# Tuning a helical minibinder against an RloB-like protein

The target is an RloB-like protein from the FCB group, possibly a single domain of it: MGILHKTVLVVGEGPTEFYYFKSLNDVFKGLTIQPDYPKHTNLKELERKIREGVEMGYDEVCCVIDMDNKHCEPERSLYAKLKRKYGKTIDKPKKGIHCKVRFYETHRCTELFFLYYFCYTSREYTAQEQLLKDLGRHCEYRKTDRFFVRSGGLHSYFERNGGSLTDAIGRAEQSVQERRAEGRDYTYSELGRMMKELSDNRKQPLPSTSFPKKEAGHN

The starting binder has 67 residues: QADFDPKDPNDPKARLIRKLIHLMKKYRKLKKNAKGSSRSERLKLRFLAKMIRILIAELKELIAAQQ

Predicted structure:
Amino acid sequence: MGILHKTVLVVGEGPTEFYYFKSLNDVFKGLTIQPDYPKHTNLKELERKIREGVEMGYDEVCCVIDMDNKHCEPERSLYAKLKRKYGKTIDKPKKGIHCKVRFYETHRCTELFFLYYFCYTSREYTAQEQLLKDLGRHCEYRKTDRFFVRSGGLHSYFERNGGSLTDAIGRAEQSVQERRAEGRDYTYSELGRMMKELSDNRKQPLPSTSFPKKEAGHN
Amino acid sequence: QADFDPKDPNDPKARLIRKLIHLMKKYRKLKKNAKGSSRSERLKLRFLAKMIRILIAELKELIAAQQ
């Protein structure tokens, strides 16, 4: 028996993820995406949001994680523990709860995935500002609530400016493949996998270029 | 309704009914506590109401399929 309508909580790091995932609500038929983020960006507050989402009866909780300070101890071990504790299906039959909790990592900041709407890069970014500058070469972008609202929906905004979600998915998947092959901890996004999983679960057509296309780095 | 086992943890109709009851309890509790409420609490209430409507529609479909 398939799911007739699926609800997904997306727990991000802040307003950027909130407005981006809000803008995706009309992209996946039969899917409701509710974005959220904690007031304070720490693992304890993330855990609280996960537990709240499970108890609210969401079918999935998707955690979108910036990997800036999780490559070093003690954050590395604490984050690994959190993934082991929650990165599974949580079933509470007496409450009718059946919730899959997943984690999706992006190096530096979510804007790497936005950049993948326009181009591929393997550049090592040492500061968020470098990513924002590269994104700015393709479209006007401001990391402010005012801009996010004025954009009319970040997903549609990127596509109106010549970007493609289909291409972003492929580029993000390529970045994970290349990261793994090269043994690097930088410049990758698991949001491509997230988008594919959201699409497949509702049996919506994936873009025809689901497989990554190898591209030269951004310059 | 007579064809389901409310004690079976895997019975699809029983799981839907338990989830509906759980969410209705959360809705009532949150609504009672939200009299000076934040925007966050109002958003949670809207989501719970939407989920309850979805679950009711799914339950109606399951009941109709048994005819």

The binder lays two helices against the target. Helix 1 meets target residues Glu55 to Asp59 and the stretch from Asp91 to Ile97. Helix 2 lies across the target's Leu4, His5, Thr7, Thr32, Met56 and Tyr58.

All structures and binding outcomes here are computed predictions, with no experimental affinity measurements behind them. Each round edits the working design, the best so far, and is compared with it.

## Along helix 2

Round 1. Binder Phe47 packs against the target's Thr7, Met56 and Tyr58. What does F47L do?

Prediction: binding is stronger, and F47L is carried forward. Leu47 touches target Gln34 and Met56. The binder shifts, bringing its Ile54 onto target Thr7 and Thr32, although some contacts go, including the salt bridge from binder Lys44 to target Glu52. The smaller side chain may let the helix settle better against the target's strands.

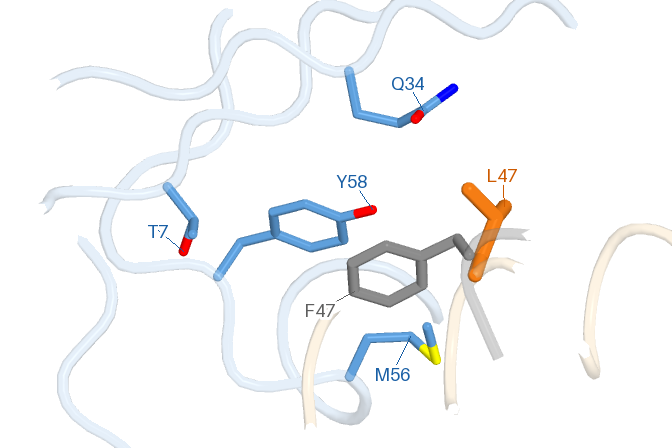
F47L beside target Thr7, Gln34, Met56 and Tyr58, with the old side chain gray, the new one orange and target residues blue. These views use one predicted model apiece and draw its polar contacts as dashes; a bond that most other predictions lack is treated as absent in the text.

Round 2. Binder Glu58 now only grazes target His5. How does E58T fare?

Prediction: it scores above the working design and is kept. Thr58 packs on target Leu4, while the pose moves and binder Arg15 loses its salt bridge to target Asp91. A short, uncharged side chain plausibly suits a leucine neighbor better than a carboxylate does.

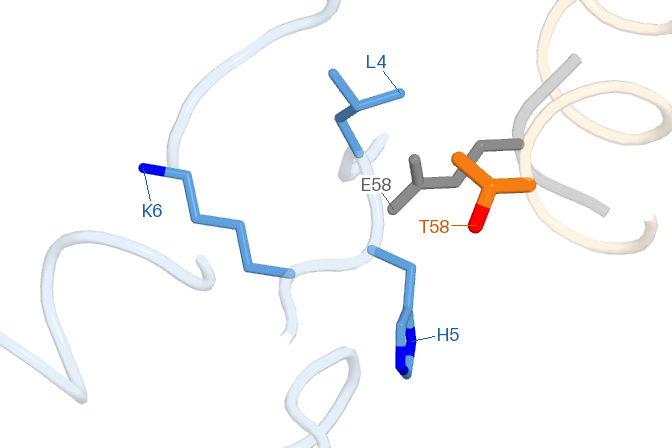
E58T with target Leu4, His5 and Lys6.

## Helix 1 and the N-terminal loop

Round 3. Binder Lys19 forms a salt bridge with target Asp59, packs on Gly57 and Gly96, and hydrogen-bonds to the backbones of Gly57 and Lys95. What happens with K19W?

Prediction: binding is much weaker. Trp19 still lies on both glycines and finds a hydrogen bond to the target's Met56 backbone, but the pose shifts and the lysine's polar links disappear. A bulky, neutral ring cannot pair with Asp59, which probably explains much of the loss.

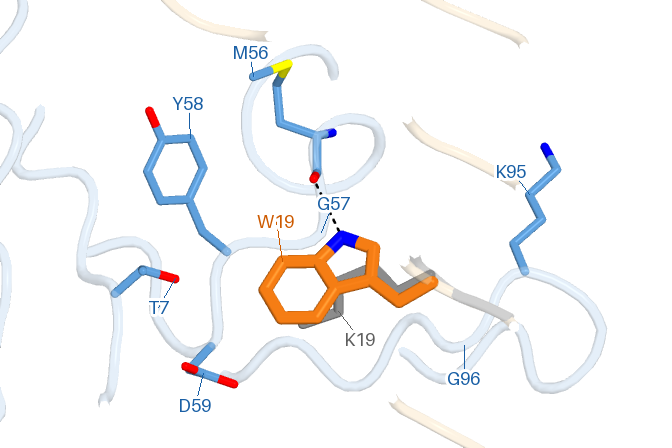
K19W among target Thr7, Met56 to Asp59, Lys95 and Gly96.

Round 4. Ala2, in the binder's opening loop, brushes target Ser208. Does A2S matter?

Prediction: the score is about the same, so alanine stays. Ser2 has no lasting contact with the target, suggesting that the original touch contributes little.

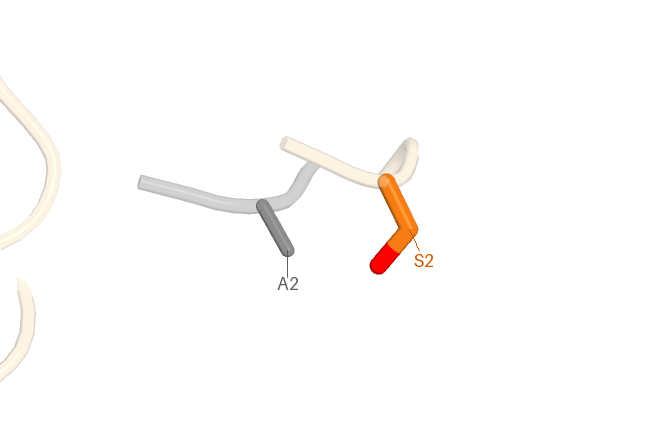
A2S, with the old binder laid onto the new pose and no target residue near enough to draw.

## Around target Met56

Round 5. Binder Lys26, on helix 1, makes only glancing contact with target Glu55 and Met56. What comes of K26R?

Prediction: binding is essentially unchanged, and the edit is not kept. Arg26 merely skims Glu55, and far away binder Gln66 picks up target Thr209. Neither positive side chain forms a salt bridge with Glu55, which may be why they perform alike.

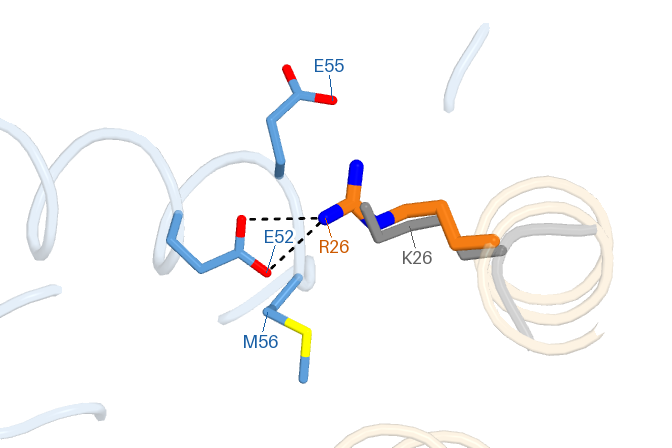
K26R near target Glu52, Glu55 and Met56.

Round 6. Binder Leu48, on helix 2, rests on target Met56. How does L48Y compare?

Prediction: it is level with the working design, which keeps leucine. Tyr48 rests on the same methionine, so either hydrophobic surface seems to serve.

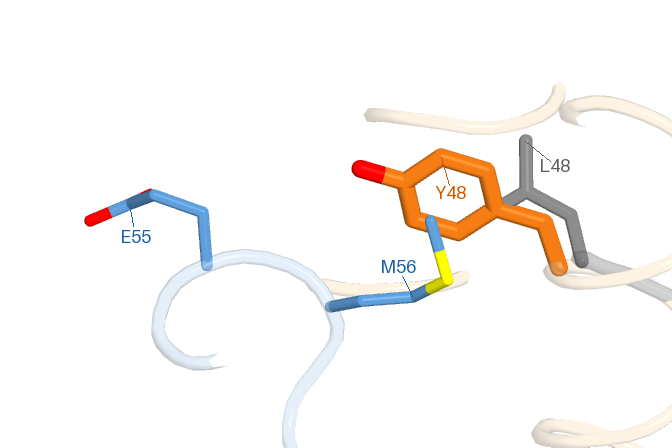
L48Y next to target Glu55 and Met56.

## The target's strands and the binder's flanks

Round 7. Binder Arg15 packs on target Gly96 and His98, binder Ile54 covers target Thr7 and Thr32, and binder Glu61 just reaches target Ile3. What is the effect of R15K+I54V+E61R?

Prediction: this is expected to be a weaker binder. Lys15 keeps only Gly96, Val54 trades Thr32 for His5, and Arg61 faintly touches target His5 and Leu206. Shorter side chains at 15 and 54 may cover the strands less well, but no single edit can be blamed.

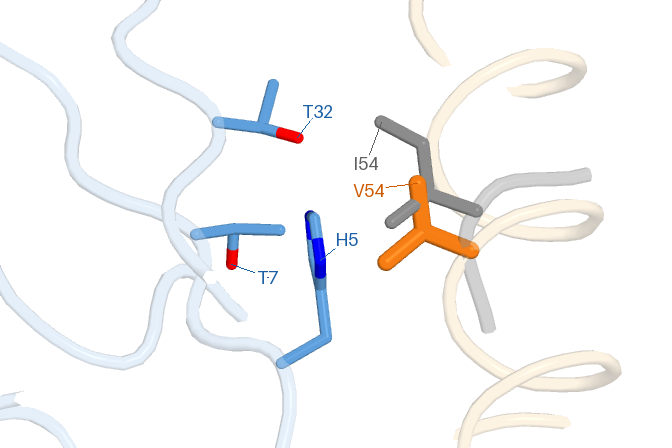
I54V with target His5, Thr7 and Thr32.

Round 8. Binder Asp11, early in helix 1, has no steady partner on the target. Does D11E change anything?

Prediction: it scores about even and is set aside. Glu11 carries the same charge on a longer arm and still finds no regular partner.

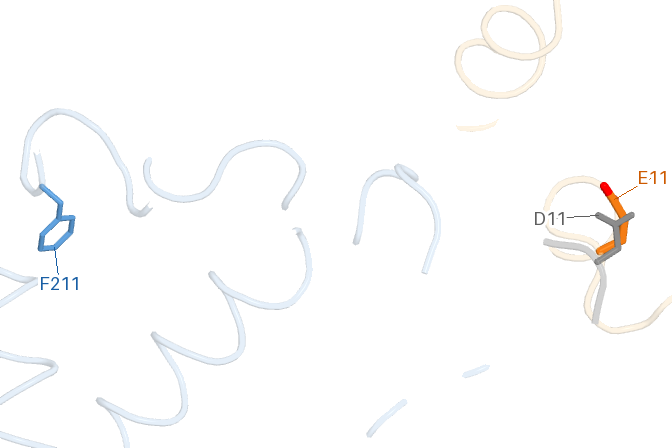
D11E with target Phe211.

Round 9. Back at binder Ala2 and its light touch on target Ser208, what about A2L?

Prediction: there is no real difference, and alanine remains. The pose shifts, but Leu2, like serine before it, makes no stable contact. This position appears to lie outside the useful interface.

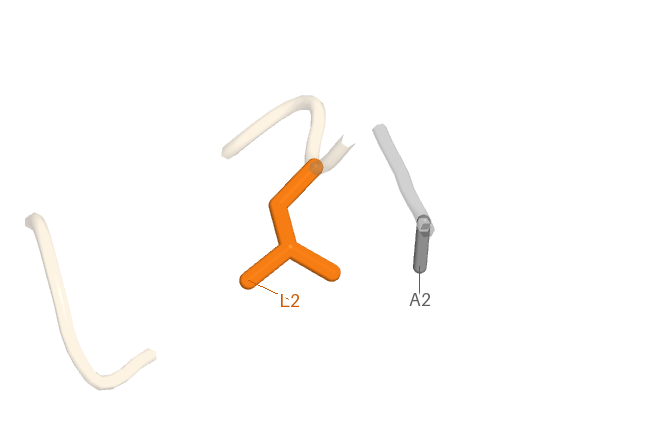
A2L, with the old binder overlaid on the new pose and no target residue in drawing range.

## Helix 1 beside target Met56 and Gly57

Round 10. Binder Leu23 packs against target Met56. Where does L23E lead?

Prediction: it scores far below the working design. Glu23 only brushes target Met56, Gly57 and Gly96. The binder moves and, despite some new contacts, its Arg15 loses target Gly96, its Arg18 loses target Lys94, and its Lys19 loses the backbone bond to target Lys95. A carboxylate is probably a poor replacement for greasy packing on methionine.

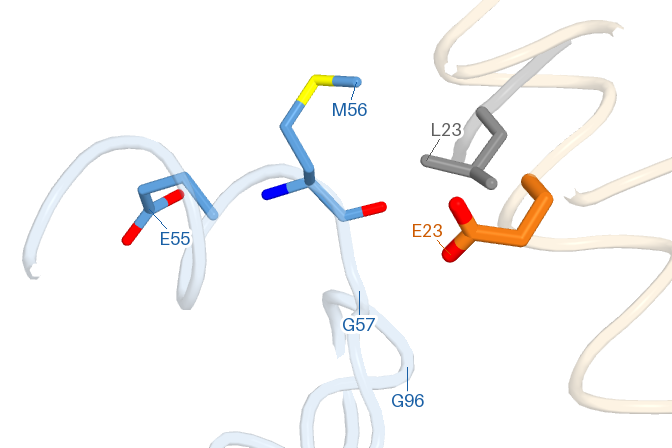
L23E facing target Glu55, Met56, Gly57 and Gly96.

Round 11. Binder Lys19 pairs with target Asp59 and bonds to the backbones of Gly57 and Lys95. How does K19R do?

Prediction: binding is comparable, so lysine stays in the working design. Arg19 preserves those links and adds a hydrogen bond to the target's Gly96 backbone. Set beside the tryptophan result, this suggests that a long, positive side chain is what counts.

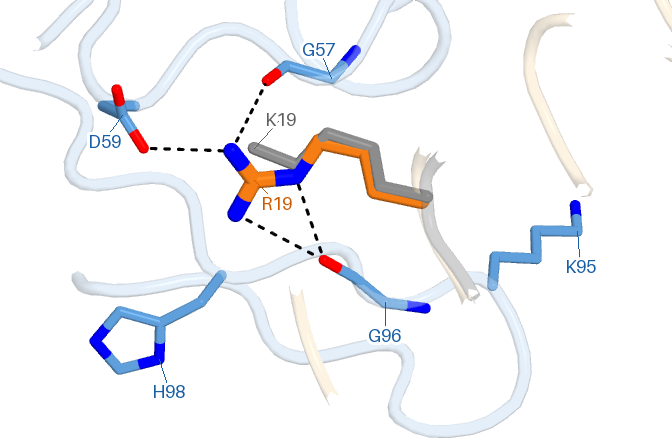
K19R with target Gly57, Asp59, Lys95, Gly96 and His98.

## Toward the target's terminal loops

Round 12. Binder Lys7 has no steady target contact, binder Thr58 packs on target Leu4, and binder Ala65 sits on target Leu206. What does K7N+T58H+A65E bring?

Prediction: it roughly ties, and none of the edits is kept. Asn7 stays free, His58 still packs on Leu4, and Glu65 only grazes target Pro207. The pose shifts, and binder Lys50 loses a hydrogen bond to target Gln34. The contacts don't explain why these losses cost so little.

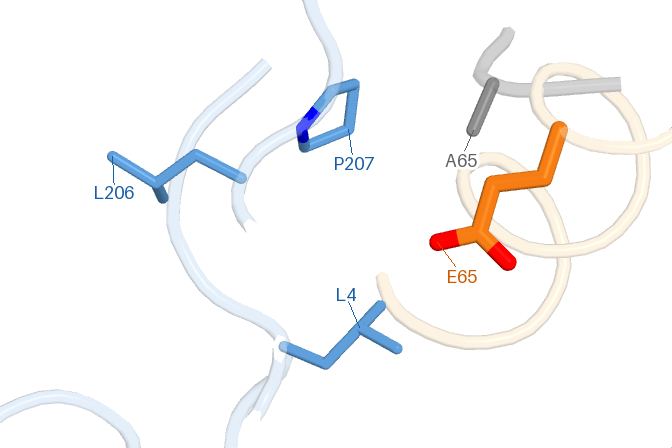
A65E near target Leu4, Leu206 and Pro207.

Round 13. Binder Pro12 lacks a steady contact, binder Arg15 lies on target Gly96 and His98, and binder Lys19 pairs with target Asp59. What follows from P12L+R15H+K19R?

Prediction: the result is superior by the score, and all three edits are carried forward. Leu12 packs on target Leu4 and Pro207. His15 hydrogen-bonds to the target's Gly96 backbone and packs on Gly96 and Ile97, while Arg19 keeps the salt bridge. In the shifted pose, binder Pro9 gains target Pro207 and Thr209. Since K19R alone was neutral, the gain likely involves the new hydrophobic patch, the histidine or the combination.

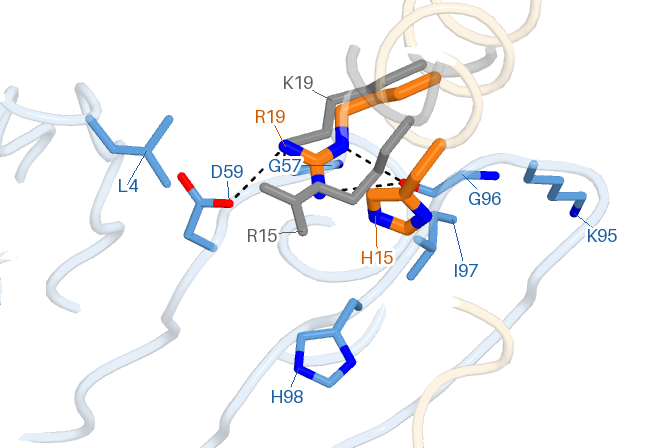
K19R and R15H with target Leu4, Gly57, Asp59 and Lys95 to His98.

Round 14. Binder Pro6 skims target Pro207, binder Leu16 has no steady contact, and binder Leu23 packs on target Met56. How does P6E+L16Y+L23N turn out?

Prediction: binding is far weaker. Tyr16 reaches target Leu4, but Glu6 hardly touches target Leu206 and Asn23 hardly touches Met56. As the pose moves, binder Pro9 loses target Pro207 and Thr209, and binder His15 loses its hydrogen bond. A polar residue at 23 is a suspect, echoing L23E, though the other edits may share the blame.

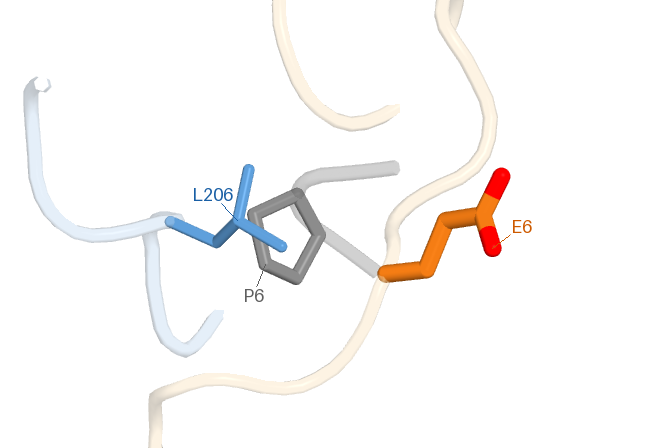
P6E beside target Leu206, with the old binder laid onto the new pose.

Round 15. Binder Arg18 hydrogen-bonds to the target's Pro93 backbone and packs on Lys94. Binder Ala65 sits on target Leu206, and binder Gln66 brushes target Thr209. What does R18A+A65E+Q66M do?

Prediction: it is inferior by the score. Ala18 retains only faint contact with target Pro93 to Gly96, Glu65 grazes target Met1 and Gly2, and Met66 has no steady partner. Binder Pro9 also loses target Thr209. A65E was part of a neutral set earlier, so losing the arginine's grip is a plausible cause, though it is not isolated.

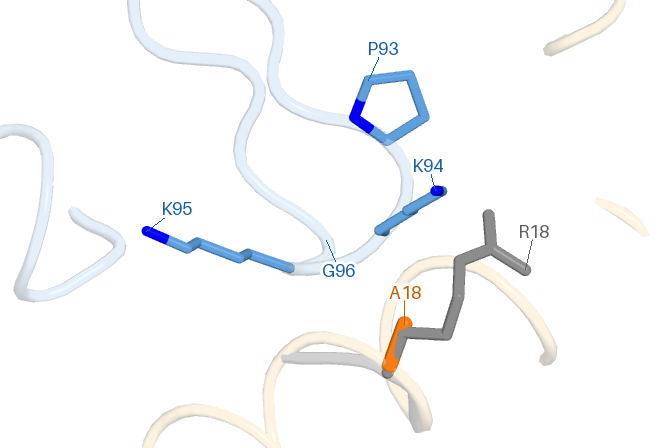
R18A opposite target Pro93 to Gly96.

## The whole interface

The best design comes from round 13 and carries P12L+R15H+K19R+F47L+E58T. It scores far above the start, and its interface is predicted with confidence: QADFDPKDPNDLKAHLIRRLIHLMKKYRKLKKNAKGSSRSERLKLRLLAKMIRILIATLKELIAAQQ

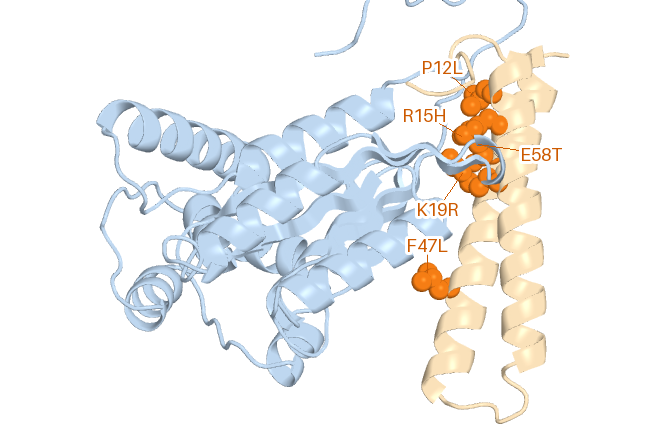
The final complex, with the target pale blue, the binder pale orange and side chains that differ from the start as orange spheres.

On helix 1, the predictions favor lysine or arginine at binder position 19 to pair with target Asp59, and hydrophobic Leu23 against target Met56. Binder His15, Arg18 and His22 supply hydrogen bonds to the target backbone at Gly96, Pro93 and Glu55. Binder Pro9 and Leu12 pack on target Pro207, with Leu12 also reaching Leu4, although the support for Leu12 and His15 comes only from a combined edit.

On helix 2, they favor leucine over phenylalanine at 47 and threonine over glutamate at 58. Binder Leu48, Met51 and Ile54 spread hydrophobic packing across target Met56, Tyr58, Thr7 and Thr32, while binder Leu62 and Ala65 cover target Leu206.

Binder positions 2, 11, 26 and 48 tolerate the swaps tried, without gain. The predictions argue most clearly against a bulky neutral ring at 19 and a negative charge at 23, and more tentatively against asparagine at 23 or trimming Arg18 and Ile54.